Side-chain changes in a minibinder against CorA

This site on the magnesium transporter CorA from Actinomycetes poses a mixed chemical problem. Its strands and loops put aromatic and aliphatic side chains right beside charged ones, and a binder has to make up for the water it strips from whatever polar groups it covers. Ours is a helical minibinder of 87 residues.

Target sequence: MTAFRLTFSPCDLPLDGRLVEVVPGRYDWVHLDLSAPVGEATVWLHYRDAVDPEFLRSLPGTSIARIGVPRREELVAVELPALPGVRLLGTALT

Starting binder: LEKVSKLPKSALRKLLSVVDDAIDEEFLKQLESGEEISAEEFRRRLRNAVAKALRENGFSEEIVEDMVEFMREDKDGYSPEVRKMIQ

The predicted pose of the binder on its target:
Amino acid sequence: MTAFRLTFSPCDLPLDGRLVEVVPGRYDWVHLDLSAPVGEATVWLHYRDAVDPEFLRSLPGTSIARIGVPRREELVAVELPALPGVRLLGTALT
Amino acid sequence: LEKVSKLPKSALRKLLSVVDDAIDEEFLKQLESGEEISAEEFRRRLRNAVAKALRENGFSEEIVEDMVEFMREDKDGYSPEVRKMIQ
Repeated sequence: MTAFRLTFSPCDLPLDGRLVEVVPGRYDWVHLDLSAPVGEATVWLHYRDAVDPEFLRSLPGTSIARIGVPRREELVAVELPALPGVRLLGTALT
Repeated sequence: LEKVSKLPKSALRKLLSVVDDAIDEEFLKQLESGEEISAEEFRRRLRNAVAKALRENGFSEEIVEDMVEFMREDKDGYSPEVRKMIQ
């Protein structure tokens, strides 16, 4: 039995449109631990042979954003939106 | 998602909203509780929450079963794929 929980890899980066590399893999979700809650925003998921937009939204009452990963291909990077004053504090890929 | 994919676009948008809200609520519960559970149990909770939310919002049992079966066969990445259906 494998225990489930969100485990964030800590960081401290501005949301300035940068590309954040991930361990290549097939994931169901990306969670971003942000310094502030975010409304509607677009994130770009970089796979080996494709780049797709996805919706980013904060879980209600939190600064954690959930992004669905629809492709079965390996995800290699996450391209953050430009949101002035918001920082990325951690990532969890599941 | 053969049956879900045949819904009119307005119904698909409602379904996506209901499913996303149900999943968000389950993630919030897990974060708040800190409970250690198996990944299989968490995915079962997700499927049950989605089914309940869809029934409460008036979706037929046929649609509910289609969505739950999709979730059982996949890694719970279904919400983005459903969103693509309405694009």

All structures and outcomes here are model predictions, untested by experiment. Each mutant is made from, and compared with, the best design so far, which I call the incumbent.

We begin with I to K at position 23 and D to A at position 76, for which the computed result is far weaker binding. Binder I23, in helix 2, lies against target W29 and R66, while loop residue D76 only grazes the target. The mutant cannot be placed with confidence. I suspect the cost of putting a lysine beside an arginine, though the pair doesn't isolate that. The start remains the incumbent.

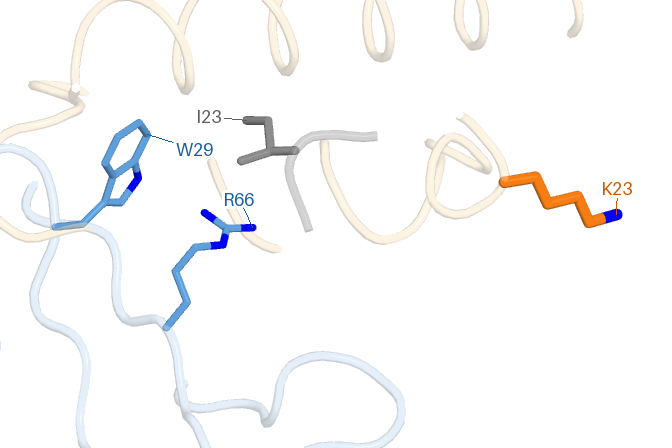
I to K at position 23, laid onto the incumbent's pose near target W29 and R66, with the old side chain gray, the new one orange and target residues blue. Each close-up shows one of several predicted models, with close polar atoms joined by dashes; only those that persist from model to model count as bonds in the text.

From what the model says, L to V at position 28 with Q to I at position 30 likely has little effect on binding. The shorter valine keeps target L59 but loses P60, and binder residue 30 leaves target F4, while binder E36 picks up target R5. These helix 2 contacts seem negotiable. Neither change is kept.

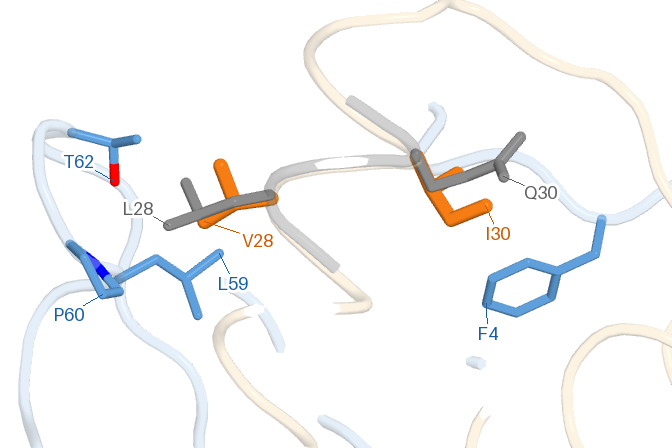
L to V at position 28 and Q to I at position 30, with target F4, L59, P60 and T62.

The predicted binding call for S to E at position 38 with Q to L at position 87 is essentially no change. Either side chain at 38 rests against target M1, and residue 87 has no lasting contact in either form. The incumbent stays.

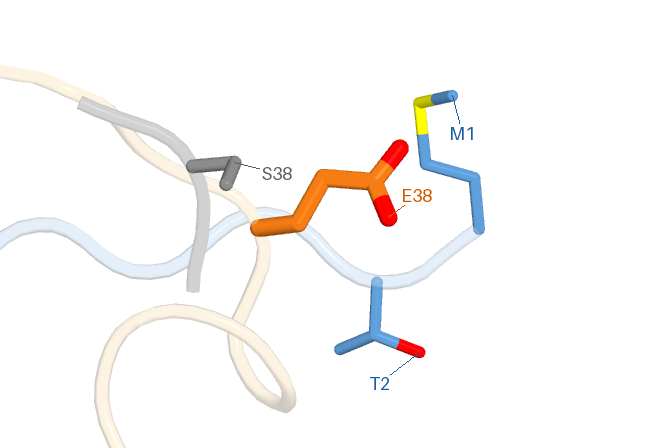
S to E at position 38, with target M1 and T2.

The short version for E to S at position 81: likely no change in predicted binding. The glutamate in helix 5 leans on target P70 and the serine doesn't, so that contact appears to be worth little. The change is not carried forward.

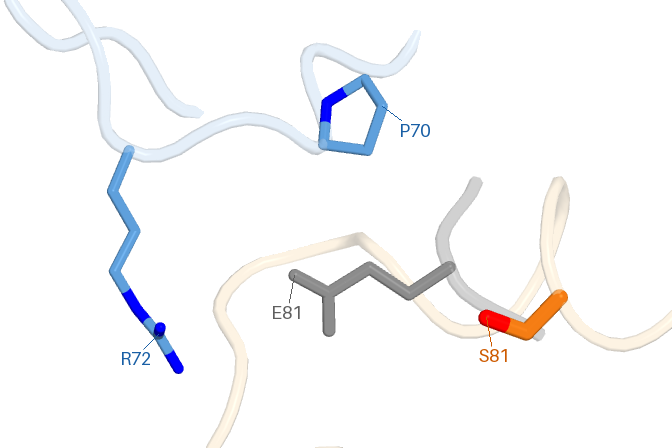
E to S at position 81, with target P70 and R72.

Relative to the incumbent, D to Q at position 24 with K to R at position 84 is predicted to make a poorer binder. Binder D24 forms salt bridges with target R57 and R66, and binder K84 with target D52. The mutant has no reliable pose and is dropped. Arginine preserves its position's charge and glutamine does not, which makes 24 the likelier cause.

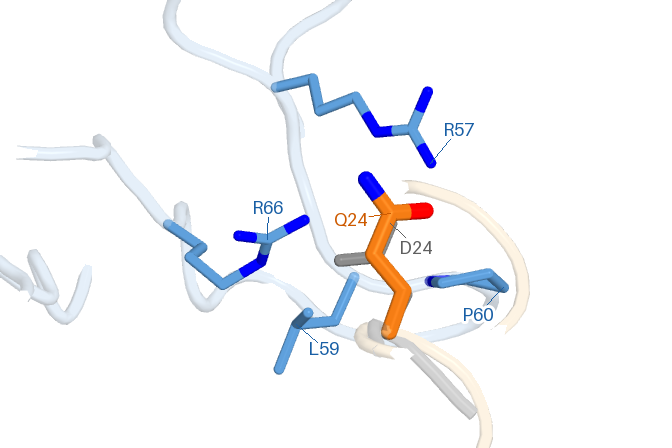
D to Q at position 24, laid onto the incumbent's pose, with target R57, L59, P60 and R66.

In the mutant with A to K at position 39, modelled recognition of the target about equals the incumbent's. This helix 3 residue keeps its backbone hydrogen bond to target T2, and the lysine reaches target F4, pairs with D28 and bonds to the T94 backbone. Binder D20, however, loses its backbone hydrogen bond to target R66. That loss, or the cost of ordering a flexible lysine, may cancel the gains. The incumbent stands.

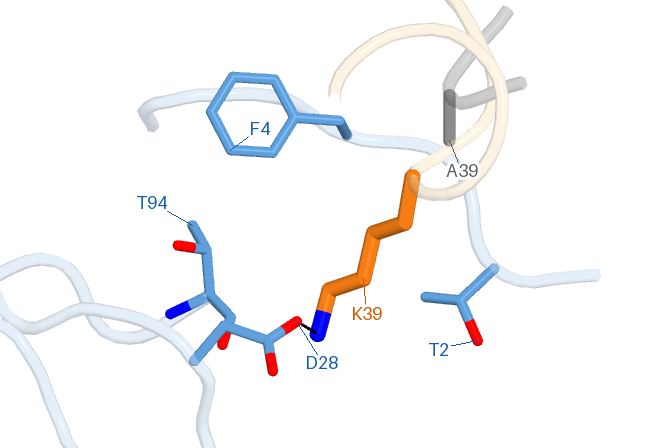
A to K at position 39, with target T2, F4, D28 and T94.

Computed for A to Q at position 39 with D to G at position 76: tighter binding. Binder Q39 retains the backbone bond to target T2, and G76 brushes target D28, V69 and P70. Elsewhere, binder F27, Y78 and P80 gain contact with target L59, W29 and E54, respectively. Removing a carboxylate near target D28 may ease repulsion and let the loop settle, but neither change can be credited alone. This mutant becomes the incumbent.

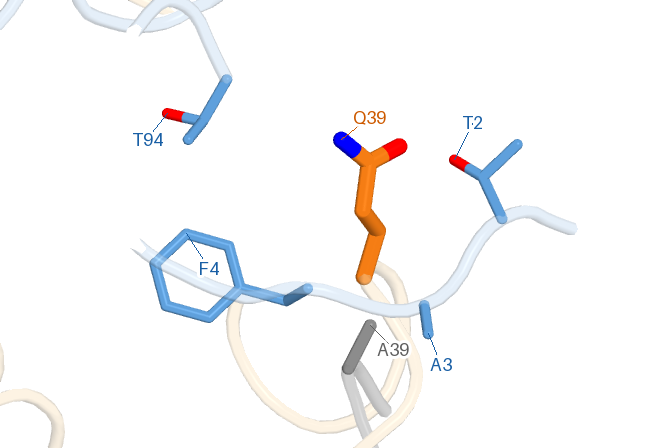
A to Q at position 39, with target T2, A3, F4 and T94.

From what the model says, F to I at position 42 with D to Q at position 74 likely leaves binding as it is. Isoleucine still meets target F4. Binder residue 74 loses its salt bridge to target R72 and Y78 leaves target W29, while G76 gains a backbone hydrogen bond with target V69. It looks like an even trade, and is not kept.

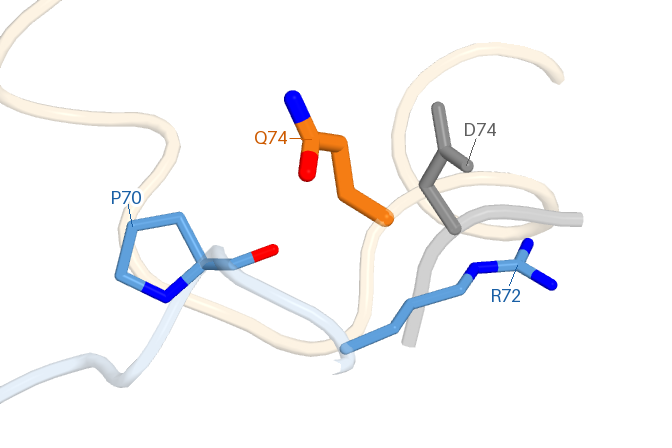
D to Q at position 74, with target P70 and R72.

For Q to L at position 30, the predicted binding call is no real change. Leucine lies against target F4 as glutamine does, and binder F27 slips off target L59. Extra hydrophobicity here seems to buy nothing, so glutamine stays.

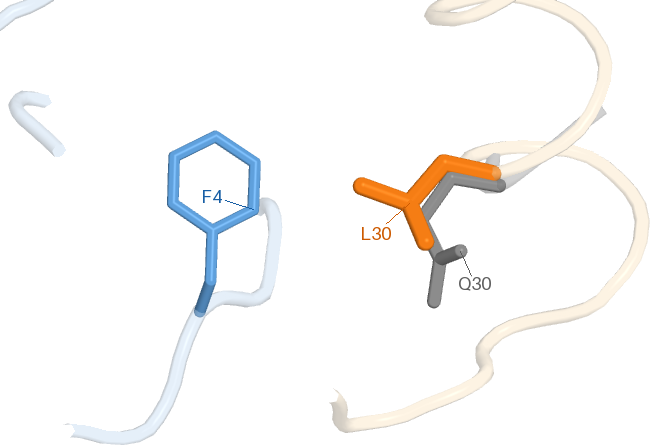
Q to L at position 30, with target F4.

The short version for Q to A at position 30 with F to M at position 42: binding is expected to stay about the same. Both new side chains still touch target F4, suggesting that this ring accepts varied neighbours at these positions. The incumbent is unchanged.

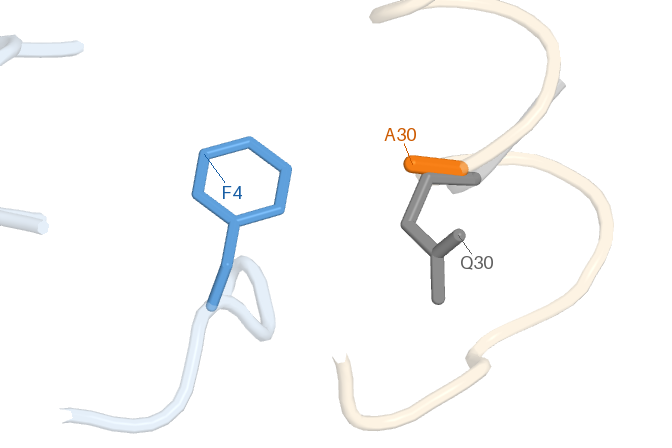
Q to A at position 30, with target F4.

Relative to the incumbent, I to D at position 23 with I to W at position 37 makes a far poorer binder in the model. Binder I23 covers target W29 and R66, and the I37 backbone bonds to that of target F4. No dependable placement emerges for the mutant, and we discard it. A buried carboxylate or an oversized indole could each be responsible.

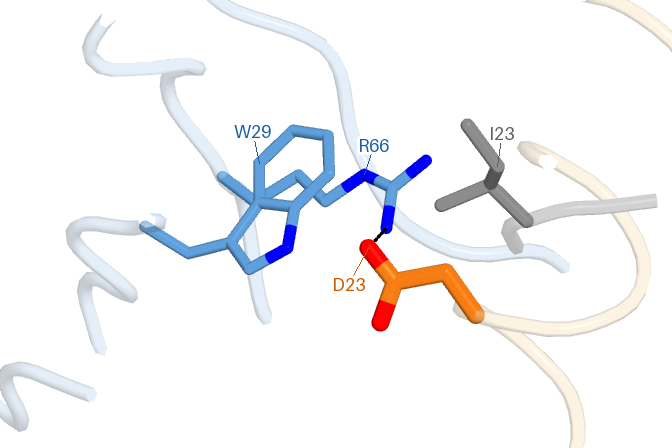
I to D at position 23, laid onto the incumbent's pose, with target W29 and R66.

With D to G at position 20 and R to H at position 43, predicted recognition is poorer than the incumbent's. Binder D20 pairs with target R57 and R66, and binder R43 with target D28. The mutant's pose is uncertain, but both changes remove charged partners, and glycine may also loosen helix 2. Neither is kept.

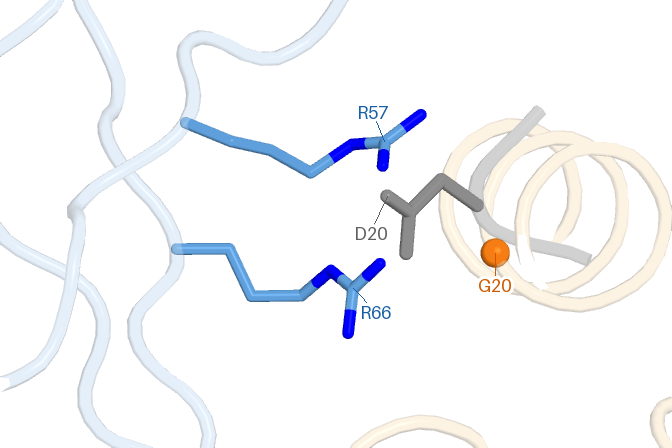
D to G at position 20, laid onto the incumbent's pose, with target R57 and R66.

Computed for G to S at position 77 with R to E at position 83: weaker binding. In helix 5, the glycine only skims the target, whereas serine presses on target D28, W29 and G68 and bonds to the V69 backbone. But binder residue 83 loses target F55, F27 loses target L59, and Y78 loses target W29. Crowding at 77 or charge reversal at 83 could explain it. We keep the incumbent.

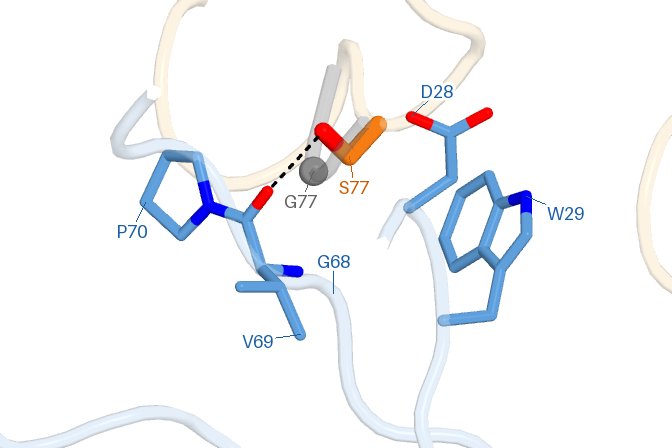
G to S at position 77, with target D28, W29, G68, V69 and P70.

From what the model says, G to I at position 77 alone likely diminishes binding. Isoleucine contacts target W29 and V69, and again binder F27 and Y78 lose target L59 and W29. I infer that a side chain here, polar or not, acts as a wedge where glycine allows a close approach. Glycine stays.

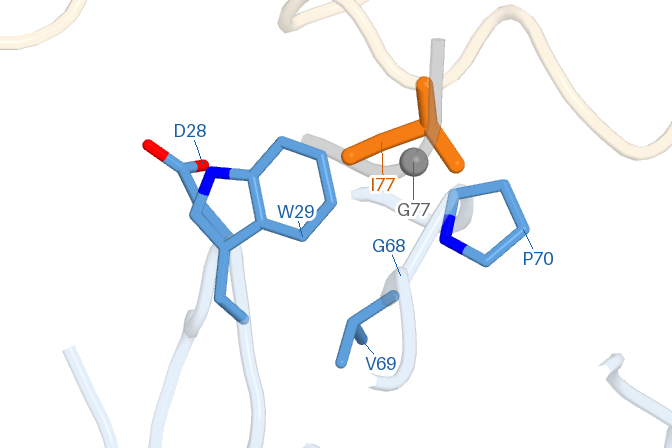
G to I at position 77, with target D28, W29, G68, V69 and P70.

The predicted binding call for D to I at position 24 with F to I at position 42 is a large loss. Isoleucine cannot replace the salt bridges from binder D24 to target R57 and R66, and the model finds no convincing arrangement. Since I42 is tolerated in an earlier pair, suspicion falls on losing the aspartate. The mutant is dropped.

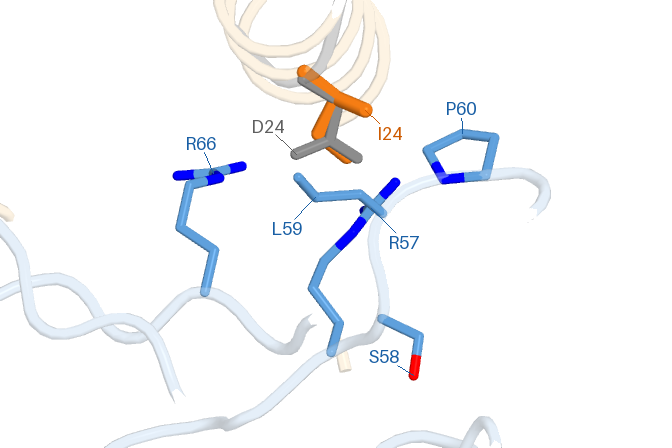
D to I at position 24, laid onto the incumbent's pose, with target R57, L59, P60 and R66.

The short version for I to D at position 23 alone: likely far worse binding, by prediction. The pose is again unresolved, and this change suffices without tryptophan at 37. Mutants with either charge at 23 fare badly, so target W29 and the aliphatic stem of R66 probably need nonpolar cover. Isoleucine stays.

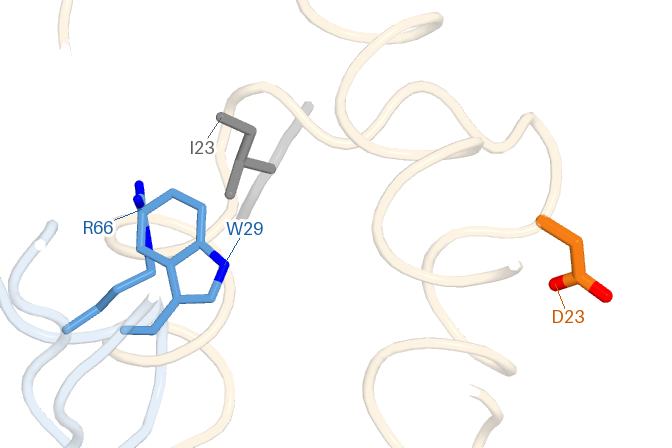
I to D at position 23, overlaid on the incumbent's pose beside target W29 and R66.

Relative to the incumbent, F to M at position 42 with P to S at position 80 is predicted to make a better binder. Methionine keeps the contact with target F4. Where proline merely rests on target E54, serine hydrogen bonds to it, and binder Y78 trades contact with target W29 for a hydrogen bond to target R66. The earlier neutral pair containing M42 points toward the serine without proving it. Both changes enter the incumbent.

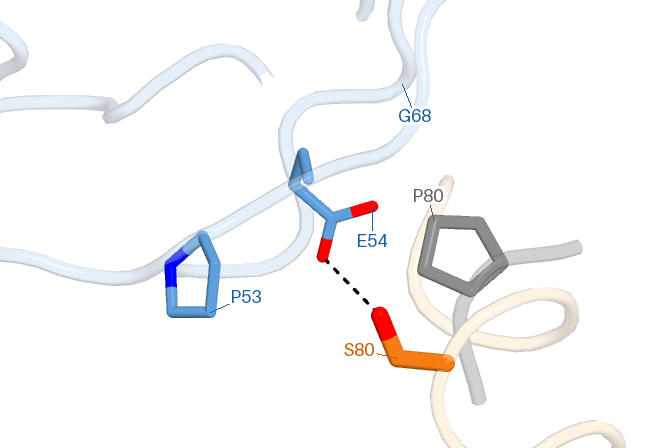
P to S at position 80, with target P53, E54 and G68.

In the mutant with I to A at position 37, modelled recognition is poorer than the incumbent's. The backbone hydrogen bond to target F4 survives, but the side-chain contact with it goes, and binder Q39 no longer nestles against target T2. This loop position seems to need more nonpolar bulk than a methyl, and isoleucine is retained.

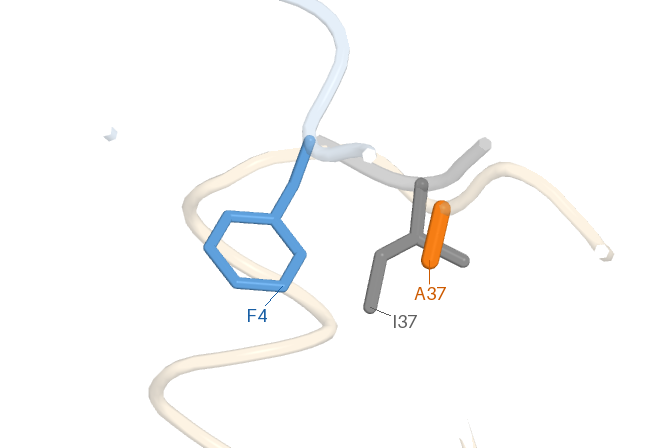
I to A at position 37, with target F4.

Computed for K to P at position 75: tighter binding. The lysine's salt bridge with target D28 gives way to simple contact, while binder D74 gains a hydrogen bond to the target R71 backbone and D24 settles against target R57. Proline may hold the loop in a useful shape, outweighing both the lost ion pair and the new proximity of binder R43 to target R71. The change is carried forward.

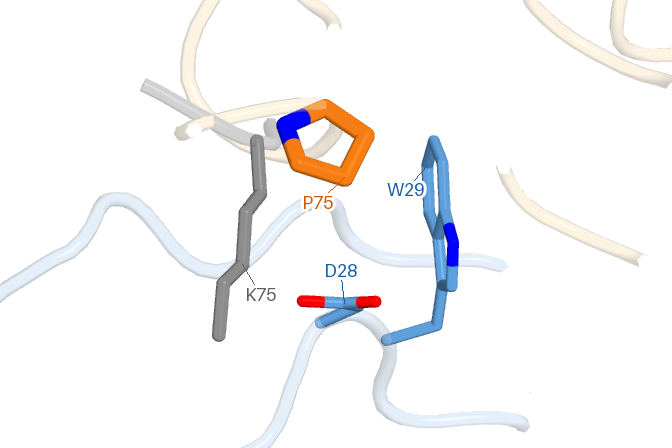
K to P at position 75, with target D28 and W29.

That mutant is the best overall, and is predicted to bind far better than the start. It carries A to Q at position 39, F to M at 42, K to P at 75, D to G at 76 and P to S at 80.

Final binder: LEKVSKLPKSALRKLLSVVDDAIDEEFLKQLESGEEISQEEMRRRLRNAVAKALRENGFSEEIVEDMVEFMREDPGGYSSEVRKMIQ

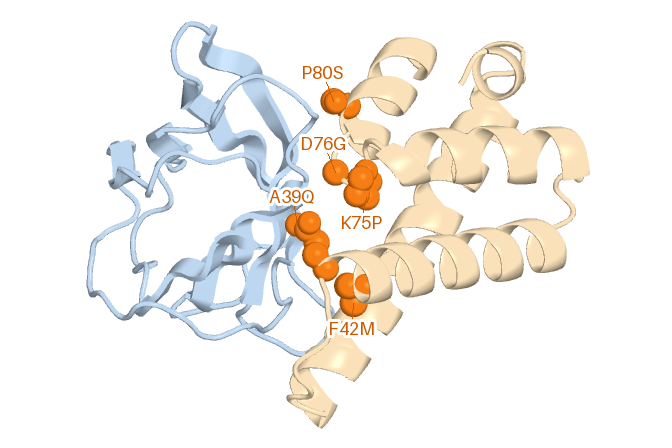
The whole final complex, with the target pale blue, the binder pale orange and side chains that differ from the start as orange spheres.

For this target, the predictions favor a helix 2 that presents carboxylates at 20 and 24 to target R57 and R66, with a nonpolar residue at 23 over target W29. The evidence for the acids comes from paired changes. Binder F27 and L31 extend the nonpolar patch, though neither is varied here. Target F4 is best served by a backbone partner with an isoleucine-sized side chain at 37, and accepts several nonpolar residues at 42. Further along the binder, the predictions favor proline at 75 and glycine at 77 and, with their accompanying changes, glycine at 76 and a small hydrogen-bond donor at 80 facing target E54. Binder positions 28, 30, 38, 81 and 87 tolerate the substitutions tried. What they argue against is charge at 23, losing the helix 2 acids, trimming 37 to alanine, and adding a side chain at 77, even one that makes new contacts.